Client: My target, a carboxymuconolactone decarboxylase family protein from Paraburkholderia bannensis, offers a mostly helical site where greasy side chains lie among charges of both signs. How can a nanobody cover the former while accommodating the latter?

The target is: MQISRMDAGSALISSLYGSSYQDALERLGEIAPHFRDLIVEVIAGTVYTRAQLDQRSRELVAIASLATLGHALPQLKVHVAGALALGWTRSEIVEVLTQVAMHAGFPAARNAIMAAAEVFEAQQILDHKVPQ

The starting nanobody is: EVQLVESGGGLVQPGGSLRLSCAASDYLSNLLVIGWYRQAPGKGREFVAAIADELITYYADSVKGRFTISRDNSKNTVYLQMNSLRAEDTAVYYCAALRRGGGNRLYWGQGTQVTVSS

Structure prediction before any mutation:
Amino acid sequence: MQISRMDAGSALISSLYGSSYQDALERLGEIAPHFRDLIVEVIAGTVYTRAQLDQRSRELVAIASLATLGHALPQLKVHVAGALALGWTRSEIVEVLTQVAMHAGFPAARNAIMAAAEVFEAQQILDHKVPQ
Amino acid sequence: EVQLVESGGGLVQPGGSLRLSCAASDYLSNLLVIGWYRQAPGKGREFVAAIADELITYYADSVKGRFTISRDNSKNTVYLQMNSLRAEDTAVYYCAALRRGGGNRLYWGQGTQVTVSS
């Protein structure tokens, strides 16, 4: 039995980004259901499921491209959180963003590093031993 | 300074549902992350769930699929929807938050009791 692109995309989004991102997609779907379906079916269900590049690597590609845009920091943060969940370290993520400066300039790279740092800092809430 | 006030706790049967609320004294956009810890009698506090921005959520493995965290920016309130409750979910639930630019200081609410009992 073949899983539909919608089902594959929904499963991937749920496993990587959780219910809050799914809720945001549902809100988008209230206004533009075709666009929500394109995100789920095409990006998550078709592109991200291709075997030529693994999920860990795809998160770094997303991070670099979103950082280069400069205006997609909310989406960048989602992918930074996803990269951490897939086992990338904070220093490896910072290294990717440092390399972005080579082609996108220091302001875009600096803003992206600061956005990633917010994700790193927010993860302190996960550790019940975080100093007070 | 951020003040956090929990509500919605109570007594519920196993398999039941409760919705906890945490009202923040500051805009949610000024918080880096906000979420929930719980403390069962005789145990330490353990992480339950958190939301950073509107798009990033975290859940403890013990609650995934049963609990859902959400936020309402217009009310400066975060919710924890707790479904399929079990006796082991009995605890005092504390809202916790980190403020943007506040370093690693966690702000805590005073807690709300959830009791799951027949």
């Amino acid at each position: 039995m073949q899983i539909s692109r919608m089902d594959a995309g929904s499963a991937l989004i749920s496993s990587l980004y959780g219910s809050s991102y799914q809720d945001a997609l549902e809100r988008l779907g209230e206004i533009a259901p075709h666009f929500r379906d394109l995100i789920v079916e095409v990006i998550a269900g078709t592109v991200y499921t291709r075997a030529q590049l693994d999920q860990r690597s795809r998160e770094l590609v997303a991070i670099a491209s979103l950082a280069t845009l400069g205006h997609a920091l909310p989406q960048l943060k989602v992918h930074v959180a996803g990269a951490l969940a897939l086992g990338w370290t904070r220093s490896e993520i910072v290294e990717v963003l440092t390399q972005v400066a080579m082609h996108a300039g220091f302001p875009a790279a600096r803003n992206a590093i600061m956005a990633a740092a917010e994700v790193f800092e927010a993860q302190q809430i996960l550790d019940h031993k975080v100093p007070q | 300074e951020v003040q956090l006030v929990e509500s919605g706790g109570g007594l519920v049967q196993p398999g039941g549902s409760l919705r906890l609320s945490c009202a923040a004294s500051d805009y949610l956009s000024n918080l880096l992350v906000i979420g929930w810890y719980r403390q069962a009698p005789g145990k330490g506090r353990e992480f339950v769930a958190a939301i950073a921005d509107e798009l990033i959520t975290y859940y403890a493995d013990s609650v995934k699929g049963r609990f859902t965290i959400s936020r309402d920016n217009s009310k400066n309130t975060v919710y924890l929807q707790m479904n399929s409750l079990r006796a082991e979910d009995t605890a005092v639930y504390y809202c916790a938050a980190l403020r943007r630019g506040g370093g690693n200081r966690l702000y805590w609410g005073q807690g709300t009791q959830v009791t799951v009992s027949s």

Consultant: Every structure and outcome here is a prediction, with no binding measurements behind it. Numbering runs sequentially along each chain, not by an antibody scheme. Mutations are always in the binder, and each trial is compared with the parent sequence, the best so far.

Client: Leu32 in CDR1 rests on target Glu118, Glu121 and Ala122, while Gly35 grazes target Ile125. True or false: with Leu32 to Ile and Gly35 to Lys, the binder no longer binds as well.

Consultant: True, predicted binding is far weaker, and no reliable arrangement emerges. Lysine may be too large and charged to sit beside that isoleucine.

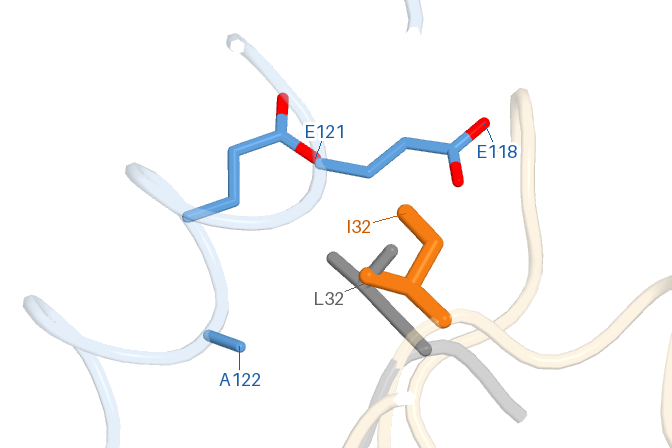
Leu32 to Ile near target Glu118, Glu121 and Ala122, with the old side chain gray, the new orange and target residues blue. The close-ups each come from a single predicted structure, whose polar contacts are dashed; some don't hold up in repeat predictions, and the text doesn't count them.

Client: In CDR2, Tyr58 lies against target Gln123 and Leu126, and Tyr59 hydrogen-bonds to target Ser19. In what direction would Tyr58 to Trp with Tyr59 to Arg move binding?

Consultant: Predicted binding stays about put, so the parent sequence stands. Trp58 adds target Ala122, but Arg59 merely leans on Ser19, and binder Glu54 loses its salt bridge to target Arg27. Gains and losses may cancel.

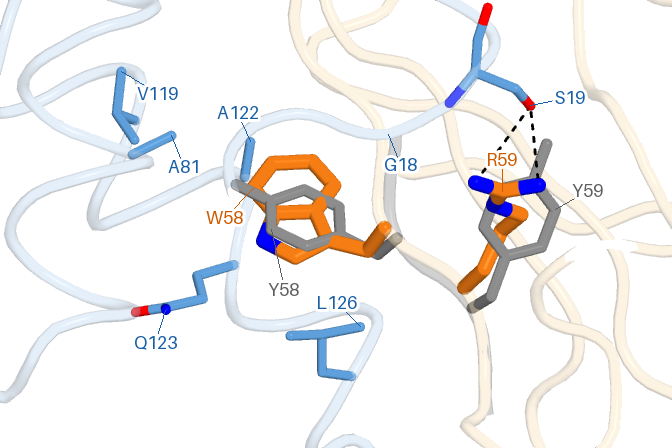
Tyr58 to Trp and Tyr59 to Arg near target Ser19, Ala122, Gln123 and Leu126.

Client: Ile34 and CDR3's Leu98 brush target Ile125, and Glu54 pairs with target Arg27. If I drop Ile34 to Phe, Glu54 to Ser and Leu98 to Trp from the panel, do I miss a better binder?

Consultant: No, drop it; predicted binding declines steeply. The complex is too uncertain to read, though added bulk or the removed charge could be responsible.

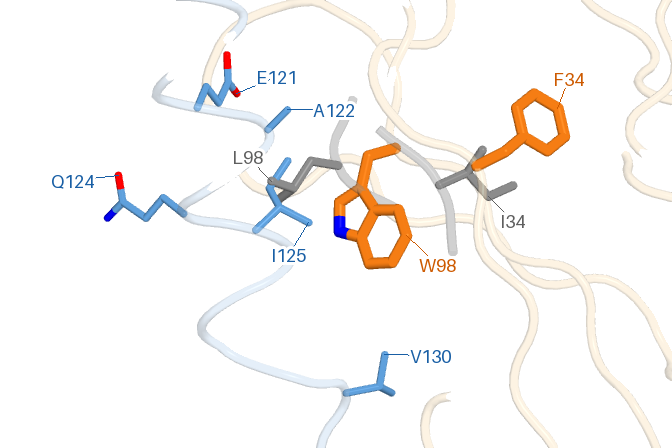
Leu98 to Trp and Ile34 to Phe near target Glu121, Ala122 and Ile125.

Client: Tyr58 covers target Leu126, and Asn104 skims target Gln124. Would Tyr58 to His with Asn104 to Asp make a stronger or weaker binder?

Consultant: Much weaker in the model, with no dependable placement. Histidine may cover leucine poorly, and aspartate adds negative charge near an acidic helix.

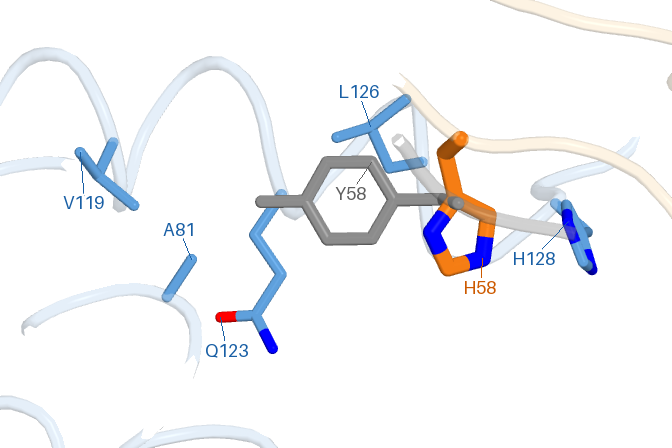
Tyr58 to His near target Gln123 and Leu126.

Client: Ile51 grazes target Ser20, Leu55 sits on target Pro74 and Val78, and Leu106 on target Ile125. Can I order Ile51 to Asn, Leu55 to Val and Leu106 to Glu without losing binding?

Consultant: No, expect a large drop. The binder finds no convincing position. Shortening one hydrophobic contact and putting a charge on another are plausible causes.

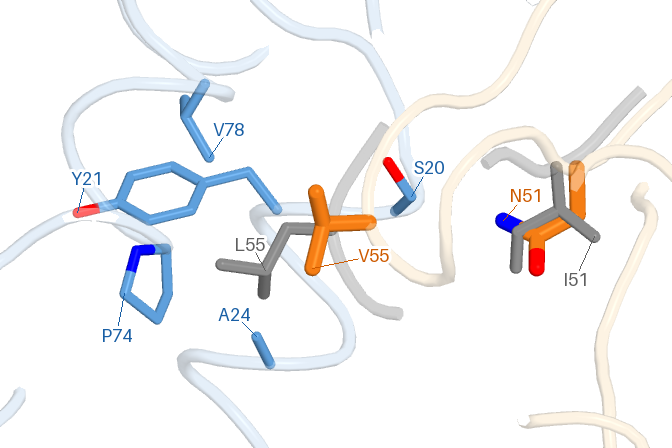
Leu55 to Val and Ile51 to Asn near target Ser20, Pro74 and Val78.

Client: On the target, Val33 meets Ala122 and Ile125, Tyr58 meets Gln123 and Leu126, and Ala96 just reaches Ile125. How would Val33 to Thr, Tyr58 to Phe and Ala96 to Leu change the interaction?

Consultant: They are predicted to weaken it. Thr33 keeps its partners and Phe58 adds Ala122. Leu96 settles onto Ile125 while binder Leu106 leaves it, suggesting competition for space.

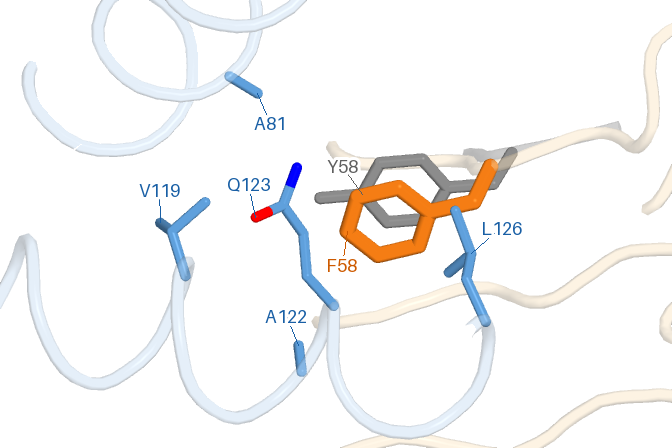
Tyr58 to Phe near target Ala122, Gln123 and Leu126.

Client: Leu32 lies along target Glu118, Glu121 and Ala122; Leu106 and, faintly, Ala96 touch target Ile125. True or false: Leu32 to Tyr, Ala96 to Phe and Leu106 to Thr leave binding poorer.

Consultant: True, far poorer by prediction, and the geometry is unresolved. The new rings may crowd the helix while threonine covers less of it.

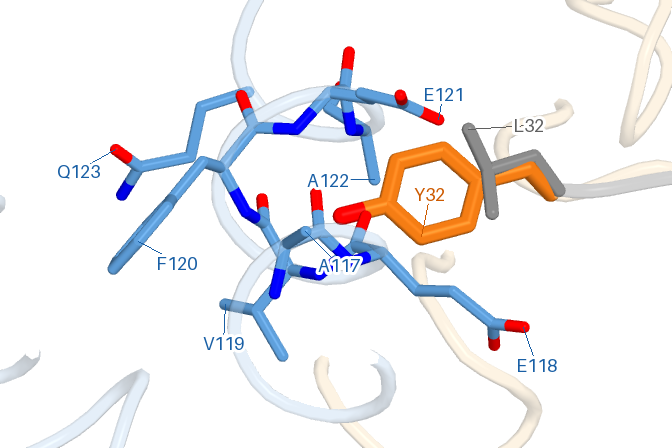
Leu32 to Tyr, overlaid on the parent sequence's pose, near target Glu118, Glu121 and Ala122.

Client: Ala96 skims target Ile125, and Arg100 forms a salt bridge with target Glu118 while sitting near target Lys77. Which way would Ala96 to Leu with Arg100 to Met move binding?

Consultant: Sharply downward, in the model. Met100 hardly reaches Glu118, Leu96 only skims Ile125, and binder Val33 and Tyr37 stop packing against that isoleucine. Those losses probably outweigh any relief from repulsion by Lys77.

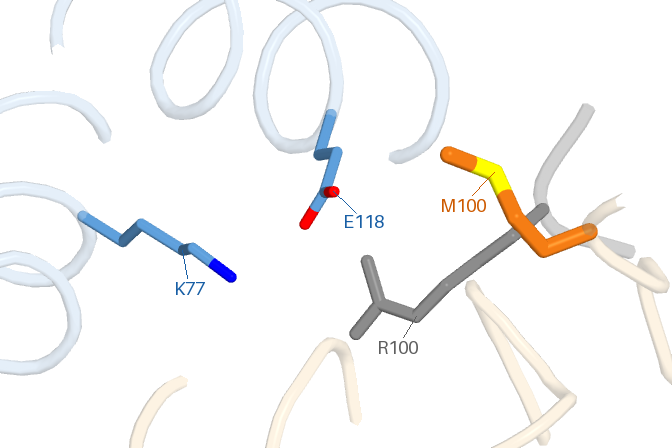
Arg100 to Met near target Lys77 and Glu118.

Client: On the target, Leu32 contacts Glu118, Glu121 and Ala122, Gly35 grazes Ile125, and Tyr58 covers Leu126. Would skipping Leu32 to Phe, Gly35 to Tyr and Tyr58 to Phe mean missing a better binder?

Consultant: No, computed binding falls a long way, leaving no trustworthy complex. As with lysine earlier, position 35 may lack room for a large side chain.

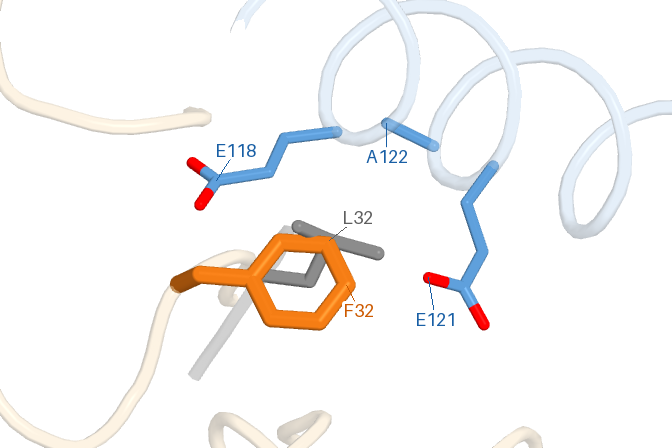
Leu32 to Phe near target Glu118, Glu121 and Ala122.

Client: Tyr58 rests on target Gln123 and Leu126, and Leu98 lightly touches the same helix. Is the binder stronger or weaker with Tyr58 to Lys and Leu98 to Ile?

Consultant: Far weaker, the predictions say, with its placement in doubt. Lysine is probably a poor substitute for a ring against leucine, though Ile98 could share the blame.

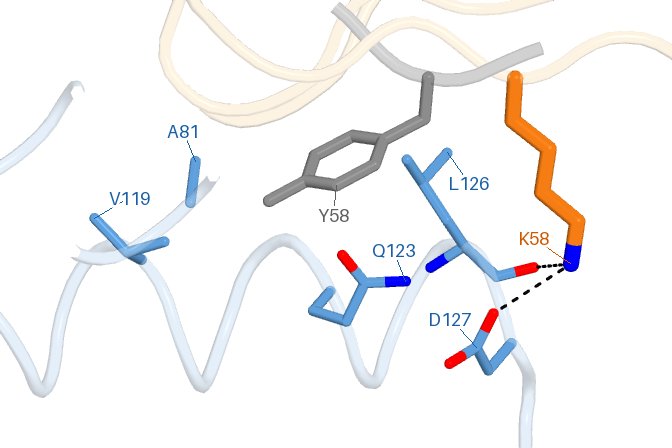
Tyr58 to Lys near target Gln123 and Leu126.

Client: Ala52 grazes target Ala122, Tyr58 lies on target Gln123 and Leu126, and Asn104 brushes target Gln124. Can I safely order Ala52 to Met, Tyr58 to Trp and Asn104 to Ser?

Consultant: Yes, predicted binding improves, and this becomes the parent sequence. Met52 reaches target Glu118, Val119 and Ala122, Trp58 adds Ala122, and Ser104 stays peripheral. Methionine plausibly fills empty space, although no mutation is tested alone.

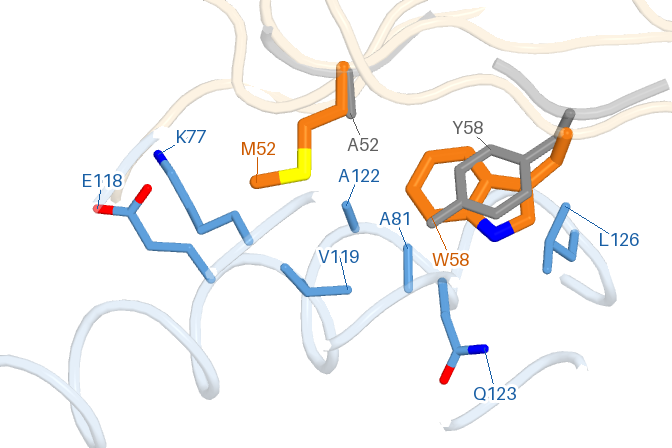
Tyr58 to Trp and Ala52 to Met near target Glu118, Val119, Ala122 and Leu126.

Client: Now Leu55 contacts target Val78, while Ile51 and Thr57 skim target Ser20. How would Ile51 to Asn, Leu55 to Met and Thr57 to Ser change the interaction?

Consultant: They strengthen it in the model and are carried forward. Asn51 and Ser57 hydrogen-bond to Ser20. Met55 spreads over target Tyr21, Ala24, Pro74 and Val78, its backbone bonding to that of Tyr21. Polar groups seem to suit the serine, and a flexible chain the hydrophobic patch. Asn51 also appeared in an earlier setback, so its companions evidently matter.

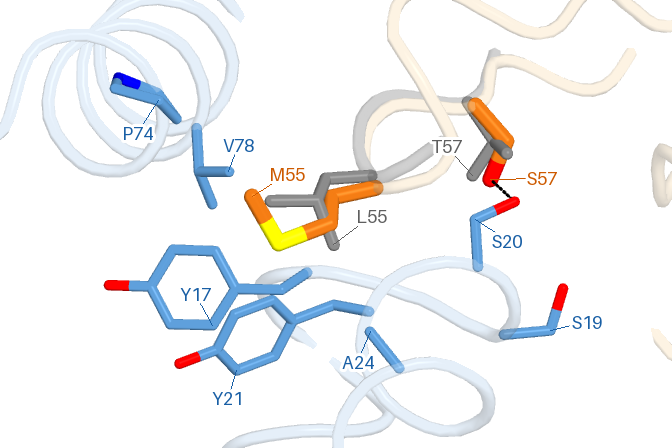
Leu55 to Met and Thr57 to Ser near target Ser20, Tyr21, Ala24, Pro74 and Val78.

Client: Leu32 lies on target Glu118, Glu121 and Ala122, Leu98 brushes that helix, and Leu106 meets target Ile125 and His128. True or false: Leu32 to Asn, Leu98 to Val and Leu106 to Val reduce binding.

Consultant: True, and the predicted loss is large. Asn32 hydrogen-bonds to the Glu118 backbone but abandons its other partners, Val98 loses steady contact, and Val106 shifts to target Val130. The new bond apparently cannot replace the leucines' coverage.

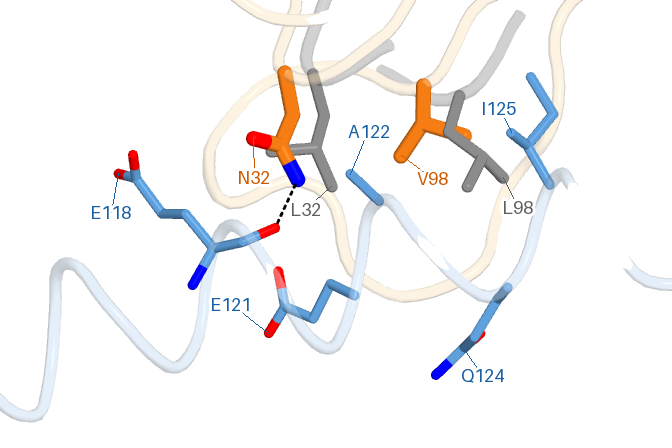
Leu32 to Asn and Leu98 to Val near target Glu118, Glu121, Ala122 and Ile125.

Client: Ile34 and Ala96 both graze target Ile125. Where would Ile34 to Phe with Ala96 to Tyr send binding?

Consultant: Far downward, by prediction. Phe34 makes no lasting contact, Tyr96 only brushes target Leu126, and binder Val33 and Tyr37 no longer pack against Ile125. The rings may distort the surface cradling it.

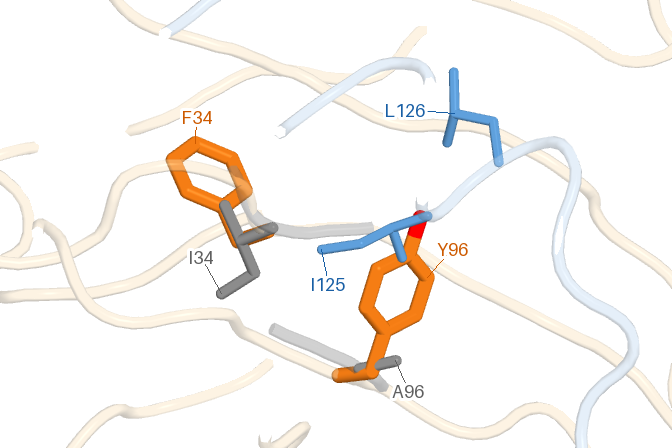
Ala96 to Tyr and Ile34 to Phe near target Ile125 and Leu126.

Client: Asp53 pairs with target Lys77 but sits near target Glu118, and Tyr59 hydrogen-bonds to target Ser19. If I drop Asp53 to Gly with Tyr59 to Thr, do I miss a better binder?

Consultant: Yes, keep it; predicted binding is better, making it the parent sequence. Neither new residue holds the target steadily, but binder Ser57 now bonds to the backbone of target Ser19 and Ser20, and the binder's Ile56 backbone to Ser20. Binder Arg100 also sits clear of Lys77. Less repulsion and a resettled loop may explain the gain.

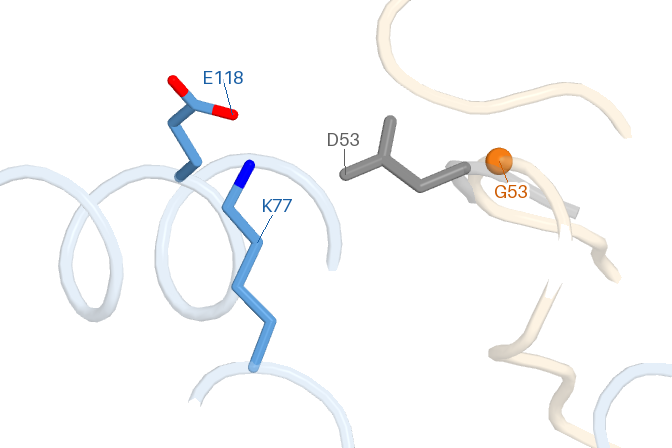
Asp53 to Gly near target Lys77 and Glu118.

Client: Glu54 pairs with target Arg27, Met55 spans the patch around target Ala24, and Trp58 covers target Leu126. Stronger or weaker with Glu54 to Lys, Met55 to Leu and Trp58 to Tyr?

Consultant: Much weaker, as modelled. Lys54 loses the salt bridge and only grazes target Ser20, Leu55 gives up Ala24, and Tyr58 keeps Leu126. Reversing the charge beside arginine is a likely contributor.

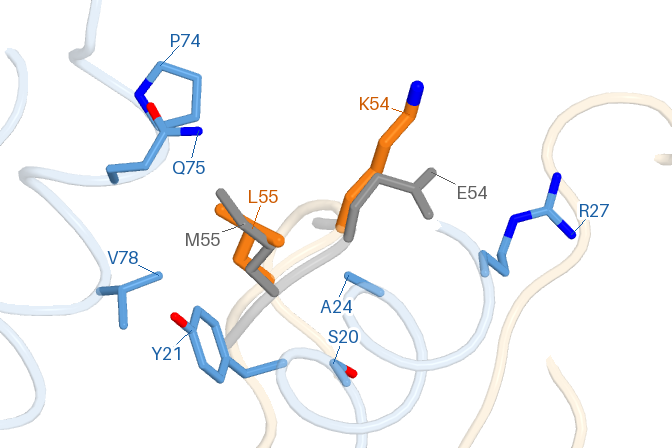
Met55 to Leu and Glu54 to Lys near target Tyr21, Ala24, Arg27 and Val78.

Client: Ile34 skims target Ile125, as does Leu98, which also brushes target Glu121. Can I order Ile34 to Val with Leu98 to Tyr without worrying?

Consultant: No, binding is expected to drop. Val34 has no stable contact. Tyr98 hydrogen-bonds to Glu121 and presses on Ile125, but binder Tyr37 loses its bonds to the backbone of target Ile125 and His128. The new contacts may displace more valuable ones.

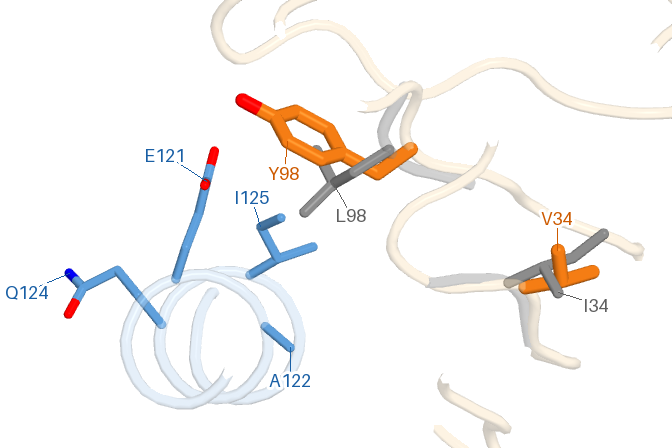
Leu98 to Tyr and Ile34 to Val near target Glu121 and Ile125.

Client: Which design is best overall, and what does this target want?

Consultant: The best carries Asn51, Met52, Gly53, Met55, Ser57, Trp58, Thr59 and Ser104. It is predicted to bind far better than the start, with a confidently modelled interface.

Its sequence is: EVQLVESGGGLVQPGGSLRLSCAASDYLSNLLVIGWYRQAPGKGREFVAANMGEMISWTADSVKGRFTISRDNSKNTVYLQMNSLRAEDTAVYYCAALRRGGGSRLYWGQGTQVTVSS

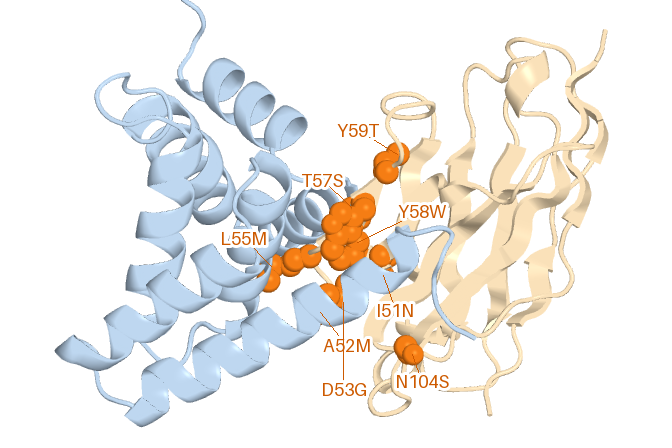
The whole final complex, with the target pale blue, the binder pale orange and side chains that differ from the start as orange spheres.

Consultant: The predictions favor hydrophobic cover for the target's Ala122, Ile125 and Leu126, supplied by binder Leu32, Val33, Phe47, Ala50, Trp58 and Leu106, with framework Tyr37 bonding to the nearby backbone. They favor flexible methionines at binder positions 52 and 55, small polar residues at 51 and 57 facing target Ser20, and glycine at 53. Binder Glu54 and Arg100 supply opposite charges for target Arg27 and Glu118.

They disfavor enlarging binder positions 35 and 96, replacing its leucines at 32, 98 and 106, or putting histidine or lysine at 58. Since mutations always come in groups, each of these preferences remains an inference.